Student: What surface of the target does this 64-residue minibinder cover?

The target is the NADH:ubiquinone oxidoreductase intermediate-associated protein 30 domain-containing protein from Ostreococcus: MEYFDGPGGMLARIVPGREKPTVRAPEVRGDVVFDFGEMSAEAFAATFNALNDVVMGGASDAAATLTKDGFARLAGETEDVRGGFASVKSRDFDRALDLSAYEGLKLTVRGDGKTYKCILYDTNDSFNVAFHQTFVAPRDVTEVKLKFSDFVPVKRGRGVATNDAEYRKTNGGKIVAMQFMLSKFAYGMEEKNAGYAPGPFEFELKRVEAYR

The starting binder is: MSAKEKLVEAADLFLDAGNDDAAATIIDILMDYDDNDIDDDKADELFNDIIVEAMKEYAKEEKQ

Predicted starting complex, target first:
């Protein structure tokens, strides 16, 4: 495991001597990182998990599935109560992706018009700094560009100040996991997501590509 | 309190504080690990630190 941040990160401290679960990193071919139309249901289920507050007995309900027409689909309902988030997250890759030769990610998305966020992890310590960027999921299939330099560092649900010792940016050169999330907050609790609404939601992702 | 119960409590506190990101992170940890694989003796101090952080977030939101 080469992606520890310091002496083994939080997960390694919790389960010493056990390898963290990982998945094979995607092979980038023709600038494509994930093509969900070419992914088997088994590979999708091994790579991505739905995260939502129903795991904790909450009222929000979300599922992450692979559609027959080749979309990764996060859909369900969030309630106007505590929590009210849903996400789909990859397991940690067995090696970091290096997309530093690219300007950012290009997502081919279809959704409900709400604002979602993409979260990039550069460490296997999920409780450390991660990089967030919001985007609208239009109802028609749309290409959305997320420039690496526009990602905002967030730690434990709070933006990291530029004078903080933990402040850092991503250039896409070390990506160990990706997450897509519907949340009440854009960049930590200091900034509400104006494009959030409780109730039914639907977000579909056809492709994740890198662009120059 | 077991290591799993401590993580569940911390996630509950983060959810009550409205901290979706921190709660989602703990849920990811819980889904990736079987209860029987967590060494309670070694994890106790770390989980107590997580619970303390969650209590601080909850207290901030209660005072709002």
């Amino acid at each position: 495991m080469e992606y520890f941040d310091g002496p083994g990160g939080m997960l390694a401290r919790i389960v010493p001597g056990r390898e963290k679960p990982t998945v094979r990193a995607p092979e980038v071919r023709g600038d494509v990182v994930f093509d969900f139309g070419e992914m088997s249901a088994e590979a999708f289920a091994a790579t991505f998990n739905a995260l939502n507050d129903v795991v904790m007995g909450g009222a929000s309900d979300a599922a992450a599935t692979l559609t027959k027409d080749g979309f990764a689909r996060l859909a369900g309902e969030t309630e106007d109560v505590r929590g009210g988030f849903a996400s789909v997250k990859s397991r940690d890759f067995d090696r970091a992706l290096d997309l530093s030769a690219y300007e950012g990610l290009k997502l081919t998305v279809r959704g409900d018009g709400k604002t979602y966020k993409c979260i990039l992890y550069d460490t296997n310590d999920s409780f450390n700094v991660a990089f967030h960027q919001t985007f609208v999921a239009p109802r028609d299939v749309t290409e959305v560009k997320l420039k690496f330099s526009d990602f905002v560092p967030v730690k434990r649900g709070r933006g990291v100040a530029t004078n903080d010792a933990e402040y850092r940016k991503t250039n896409g050169g070390k990506i160990v996991a990706m997450q897509f999330m519907l949340s009440k907050f854009a960049y930590g609790m200091e900034e509400k997501n104006a494009g959030y609404a409780p109730g039914p939601f639907e977000f579909e992702l056809k492709r994740v590509e890198a662009y120059r | 309190m077991s290591a799993k119960e401590k993580l569940v409590e911390a996630a509950d506190l983060f959810l009550d504080a409205g901290n979706d990101d921190a709660a989602a992170t703990i849920i990811d940890i819980l889904m990736d690990y079987d209860d029987n694989d967590i060494d309670d003796d070694k994890a106790d101090e770390l989980f107590n630190d997580i619970i303390v952080e969650a209590m601080k977030e909850y207290a901030k939101e209660e005072k709002q």

Tutor: It covers a hydrophobic patch formed by target Leu51, Met56 and Phe85, reaches across to Phe127, and meets basic residues such as Arg82, Lys89 and Arg158. All structures and binding effects here are computed, not measured. Each mutant is compared with its parent, the best design so far.

Student: Which binds more strongly, D12N+T25V or the parent?

Tutor: Neither; they look equivalent in the prediction. Binder Asn12 hydrogen-bonds to target Arg82 where Asp12 forms a salt bridge, and binder Val25, like threonine, rests against target Ser126 and Phe127. The pose shifts, exchanging some outlying contacts, and the parent stays.

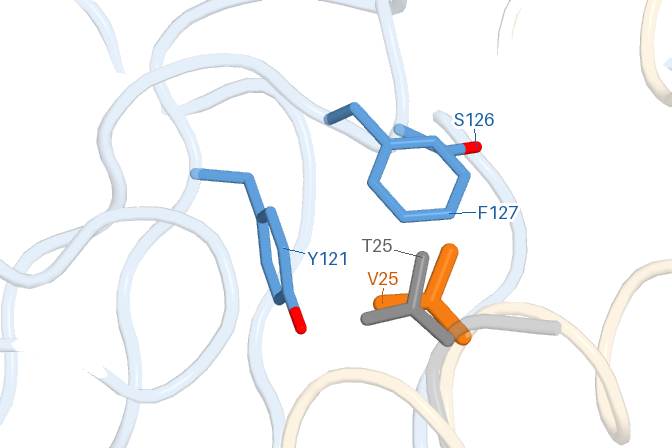
T25V near target Ser126 and Phe127, with the old side chain gray, the new one orange and target residues blue. In every panel, a dashed line is a polar contact in that particular model; only those that persist from model to model count as bonds in the text.

Student: Does I27L+F47M leave binding unchanged?

Tutor: No, predicted binding goes down. Binder Leu27 keeps isoleucine's contacts with target Val55 and Met56 and adds Phe85, while binder Met47 only grazes target Ile14, which Phe47 lies against. Losing the ring may matter, but the mutations are not separated here.

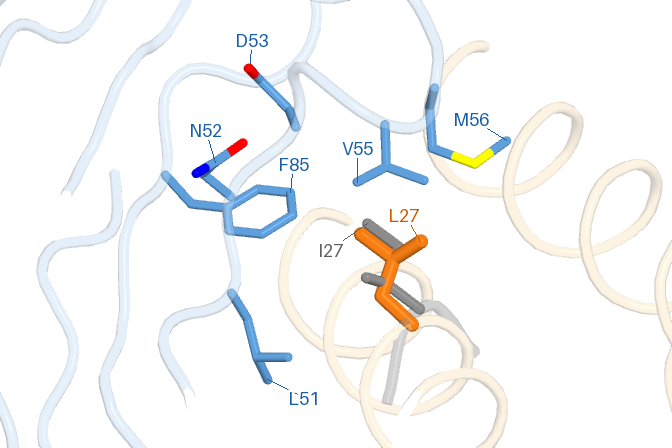
I27L beside target Val55, Met56 and Phe85.

Student: Would L15Y+I26F tighten or loosen the grip?

Tutor: It is predicted to loosen it greatly. In the parent, Leu15 nestles among target Met56, Arg82 and Phe85, and binder Ile26 meets target Phe127. The mutant cannot be placed reliably, so crowding by the larger rings is only a guess.

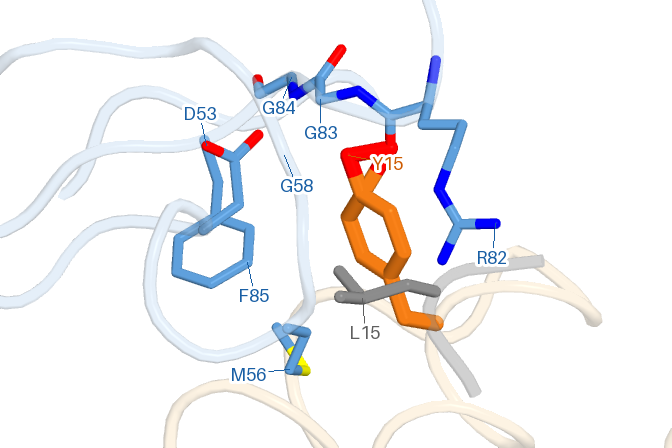
L15Y among target Met56, Arg82 and Phe85.

Student: How does predicted affinity respond to G18F+I26F?

Tutor: It falls steeply, again without a dependable pose. Binder Gly18, in a loop, only brushes target Phe185 and Met189, and its flexibility may help the turn. Both this mutant and the previous one enlarge binder Ile26 beside target Phe127, making I26F a suspect without isolating it.

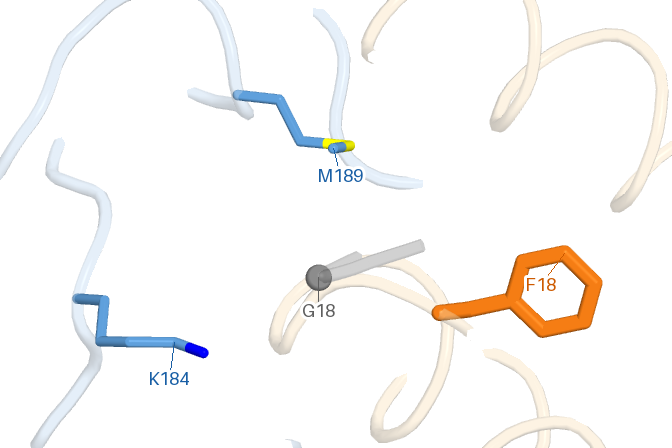
G18F, laid onto the parent's pose, near target Lys184 and Met189.

Student: Is the T25E version a better binder than the parent?

Tutor: Yes, it is predicted to be, and it becomes the parent. Thr25, on the binder's second helix, leans on target Ser126 and Phe127. Glutamate keeps the Phe127 contact and hydrogen-bonds to that residue's backbone. Valine brings no gain in the earlier pair, so polar reach plausibly helps, even though the pose shifts and binder Asp32 loses its salt bridge to target Arg91.

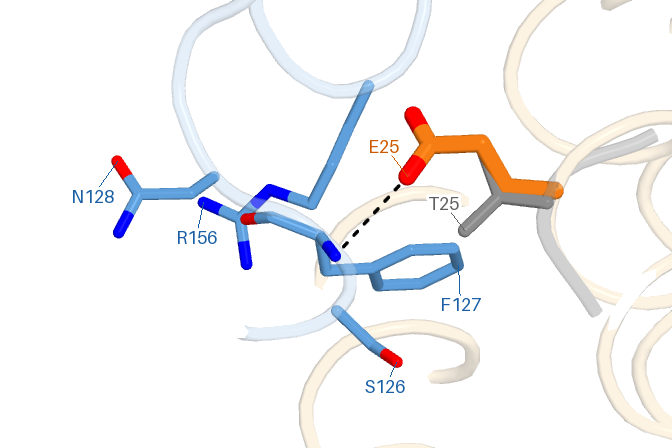
T25E beside target Ser126, Phe127 and Asn128.

Student: Does E57Y strengthen the hold on the target?

Tutor: No, modelled binding weakens. Glu57, on the binder's third helix, forms a salt bridge with target Arg158, whereas tyrosine offers a neutral hydrogen bond. The charge pairing seems worth more than that bond and a new contact between binder Ala22 and target Phe127.

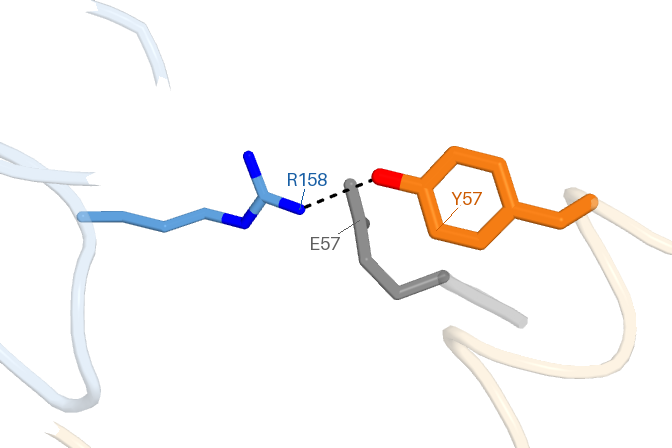
E57Y beside target Arg158, with the parent laid onto the new pose.

Student: How does D28E+M31Q rank against the parent?

Tutor: The mutant is predicted to bind more strongly, and both mutations carry forward. Binder Glu28 keeps aspartate's contacts with target Leu51 and Lys89 and, being longer, also makes a salt bridge to Lys20. Binder Gln31 stays against target Leu51, as methionine does, while touching Val55 and hydrogen-bonding to the Ala50 backbone. Binder Asp32 also pairs with target Lys20. Either mutation, or both, could be responsible.

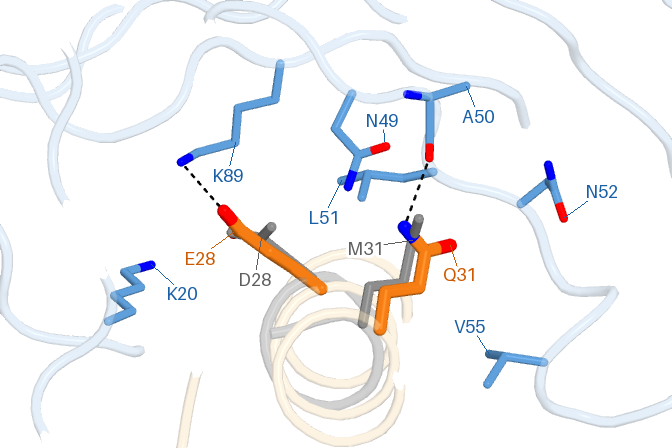
D28E+M31Q near target Lys20, Ala50, Leu51 and Lys89.

Student: Is binding the same with V8A+I29A?

Tutor: No, computed binding drops sharply. Shortening binder Val8 nearly removes its contact with target Met56. Binder Ile29 hardly reaches target Ser126, and although Ala29 meets target Phe127 in the shifted pose, binder Asp20 loses its hydrogen bond to target Ser183. The missing bulk may unseat the helices.

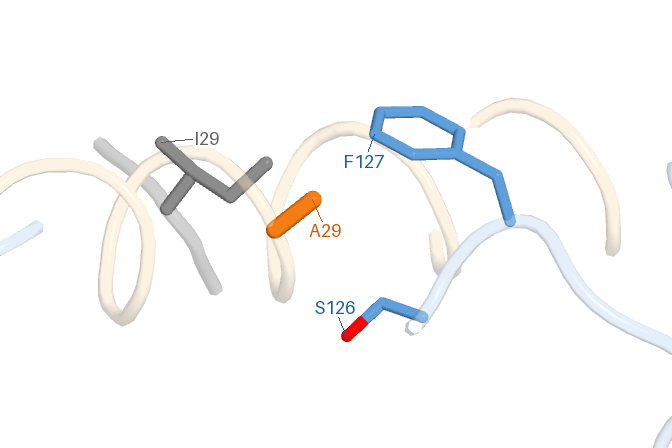
I29A beside target Ser126 and Phe127.

Student: Would N36S+D41G make the grip tighter or looser?

Tutor: Much looser, by the prediction. Binder Asn36, in a loop, makes a backbone hydrogen bond to target Arg18, and binder Asp41 skims target Val15 and Gly17. Neither replacement keeps a lasting contact, and the pose moves. Glycine might also destabilize the third helix.

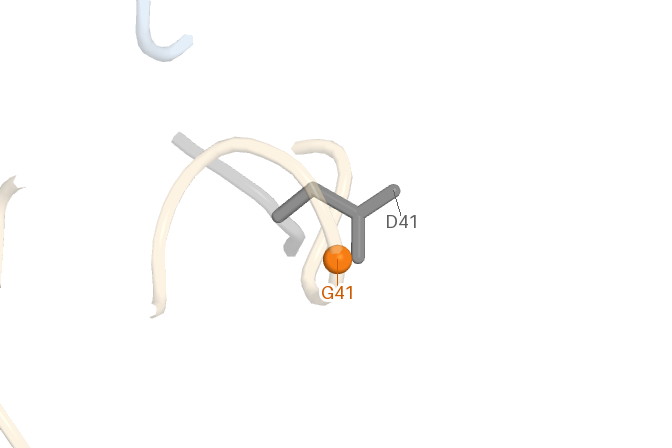
D41G, with the parent laid onto the new pose and no target residue close enough to draw.

Student: What happens to predicted affinity with D32W?

Tutor: It falls a long way. Binder Asp32 gives up its salt bridge with target Lys20, and tryptophan lies against target Asn49 and Arg91. The binder shifts, taking its Ala23 off target Phe85. A small acid appears to suit this basic edge better than a bulky ring.

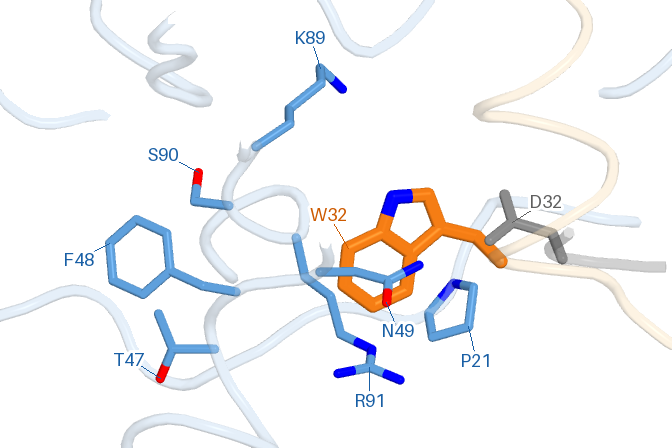
D32W near target Asn49, Lys89 and Arg91.

Student: Does I38E make a better binder than the parent?

Tutor: No, it is expected to be far poorer. Ile38, in the binder's loop, rests on target Lys20, while glutamate finds no stable partner. The pose changes, and binder Glu28 and Asp32 both lose their salt bridges to that lysine. The isoleucine may help position this whole region.

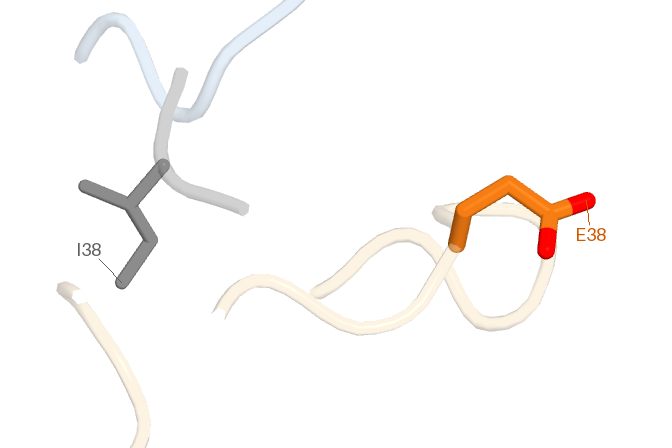
I38E, with the parent overlaid on the new pose and no target residue within drawing range.

Student: Does A24W+D32Y strengthen the binder's hold?

Tutor: No, predicted binding is much weaker. Binder Ala24 sits against target Phe85, whereas tryptophan reaches Leu51, Ser87, Lys89 and Gln179. Binder Tyr32 trades the salt bridge with target Lys20 for contacts with Ile14 and Val15. The displaced binder loses its salt bridges to target Arg82, suggesting that the rings fit only at the expense of existing contacts.

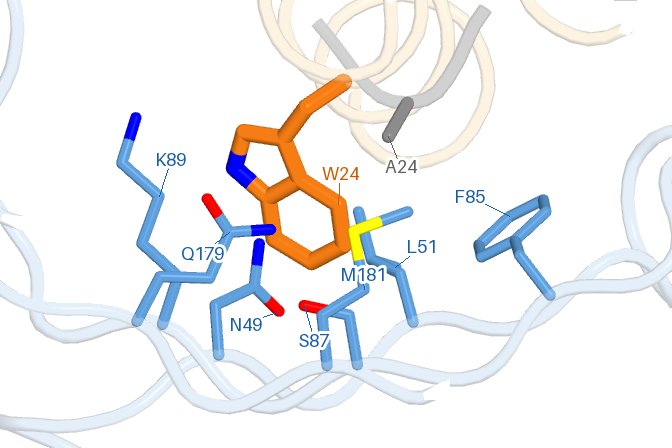
A24W among target Leu51, Phe85, Lys89 and Gln179.

Student: Which is stronger, I27L+D39N or the parent?

Tutor: They are predicted to be about level, so the parent stays. Binder Leu27 retains target Asp53, Met56 and Phe85, though not Asn52 or Val55. Binder Asn39 preserves aspartate's hydrogen bond to the target Arg18 backbone, an interaction that needs no charge.

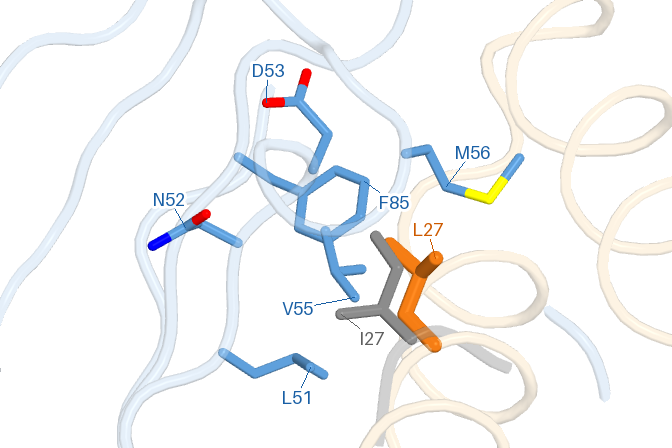
I27L near target Asp53, Met56 and Phe85.

Student: Does F14L leave binding as it is?

Tutor: No, it drops heavily in the prediction. Neither side chain at binder position 14 touches the target consistently, so direct contacts do not explain this. The pose shifts, with contacts to target Phe85 and Lys20 lost, perhaps because the ring supports the binder's own packing.

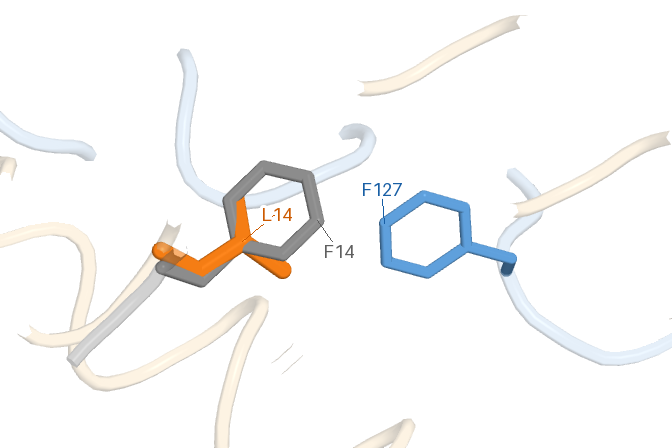
F14L shown with target Phe127.

Student: Would D16E+I27N tighten or loosen the grip?

Tutor: The modelled grip loosens. Binder Glu16 keeps the salt bridge to target Arg82. Binder Asn27 hydrogen-bonds to the target Asn52 backbone and still touches Met56, but gives up isoleucine's contacts with Val55 and Phe85. Putting a polar group on this greasy patch is the likelier cost.

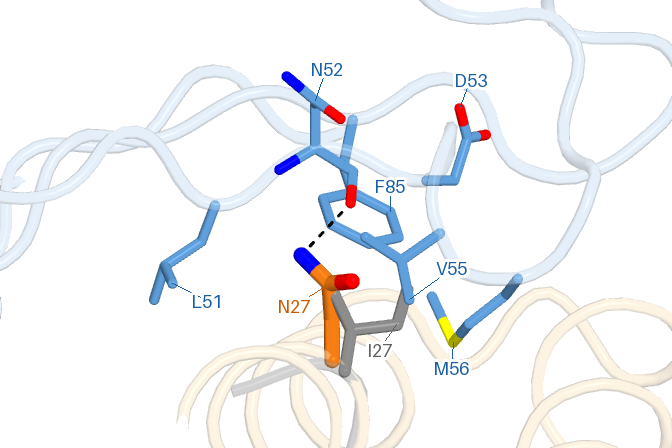
I27N beside target Asn52, Met56 and Phe85.

Student: Describe the change in predicted affinity with A11L+F14L.

Tutor: It rises, and this mutant becomes the parent. Leu11, on the binder's first helix, offers target Met56 a larger hydrophobic side chain than alanine, while binder Leu14 still has no regular target contact. Binder Leu15 gains target Phe85, and binder Gln31 hydrogen-bonds to target Asn49, although some loop contacts go. Since F14L alone does badly in the same parent, A11L makes the difference, possibly by restoring lost bulk. Whether it would help alone is unknown.

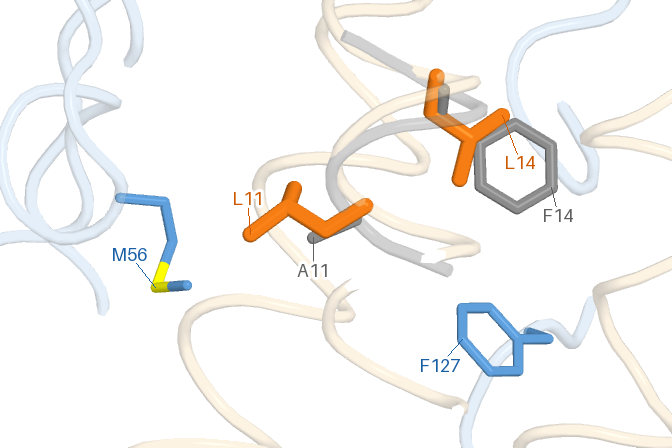
A11L+F14L with target Met56 and Phe127.

Student: Is D32W an improvement on this parent?

Tutor: No, it is predicted to be far poorer here too. Tryptophan now lies against target Glu19, Lys20 and Pro21, but cannot replace aspartate's salt bridge to Lys20. As the pose shifts, binder Glu25 and Gln31 lose their hydrogen bonds to the target. Lost charge and added bulk may both contribute.

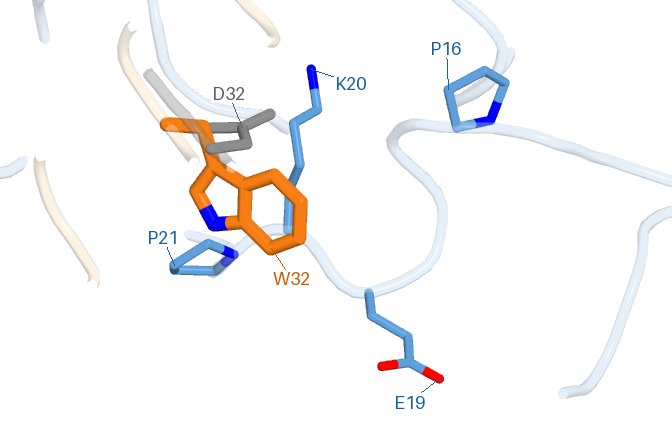
D32W beside target Glu19, Lys20 and Pro21.

Student: Which design is best overall?

Tutor: The one carrying A11L+F14L+T25E+D28E+M31Q, which has a confidently modelled interface and is predicted to bind far better than the start.

Its sequence is: MSAKEKLVEALDLLLDAGNDDAAAEIIEILQDYDDNDIDDDKADELFNDIIVEAMKEYAKEEKQ

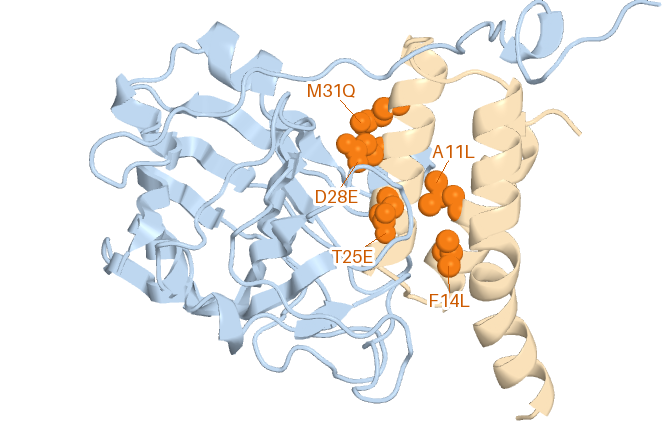
The final complex, with the target pale blue, the binder pale orange and side chains that differ from the start as orange spheres.

Student: What does this target want from a binder?

Tutor: The predictions favor a hydrophobic center of small and aliphatic side chains. Binder Leu11 covers target Met56; binder Leu15, Ala23, Ala24 and Ile27 surround target Phe85; and binder Ile26 and Ile29 meet target Phe127.

Around that center, they favor acids facing basic residues: binder Asp12 and Asp16 at target Arg82, binder Asp21 at target Lys117, binder Glu28 and Asp32 at target Lys20, and binder Glu57 at target Arg158. Binder Asp20, Glu25 and Gln31 add hydrogen bonds.

They disfavor aromatic replacements for the acids at binder positions 32 and 57, an acid at 38, and shrinking Phe14 without enlarging position 11. Paired mutations also suggest, less directly, avoiding large rings at 15, 18, 24 and 26, a polar residue at 27, and trimming the side chains at 8 and 29 or at 36 and 41.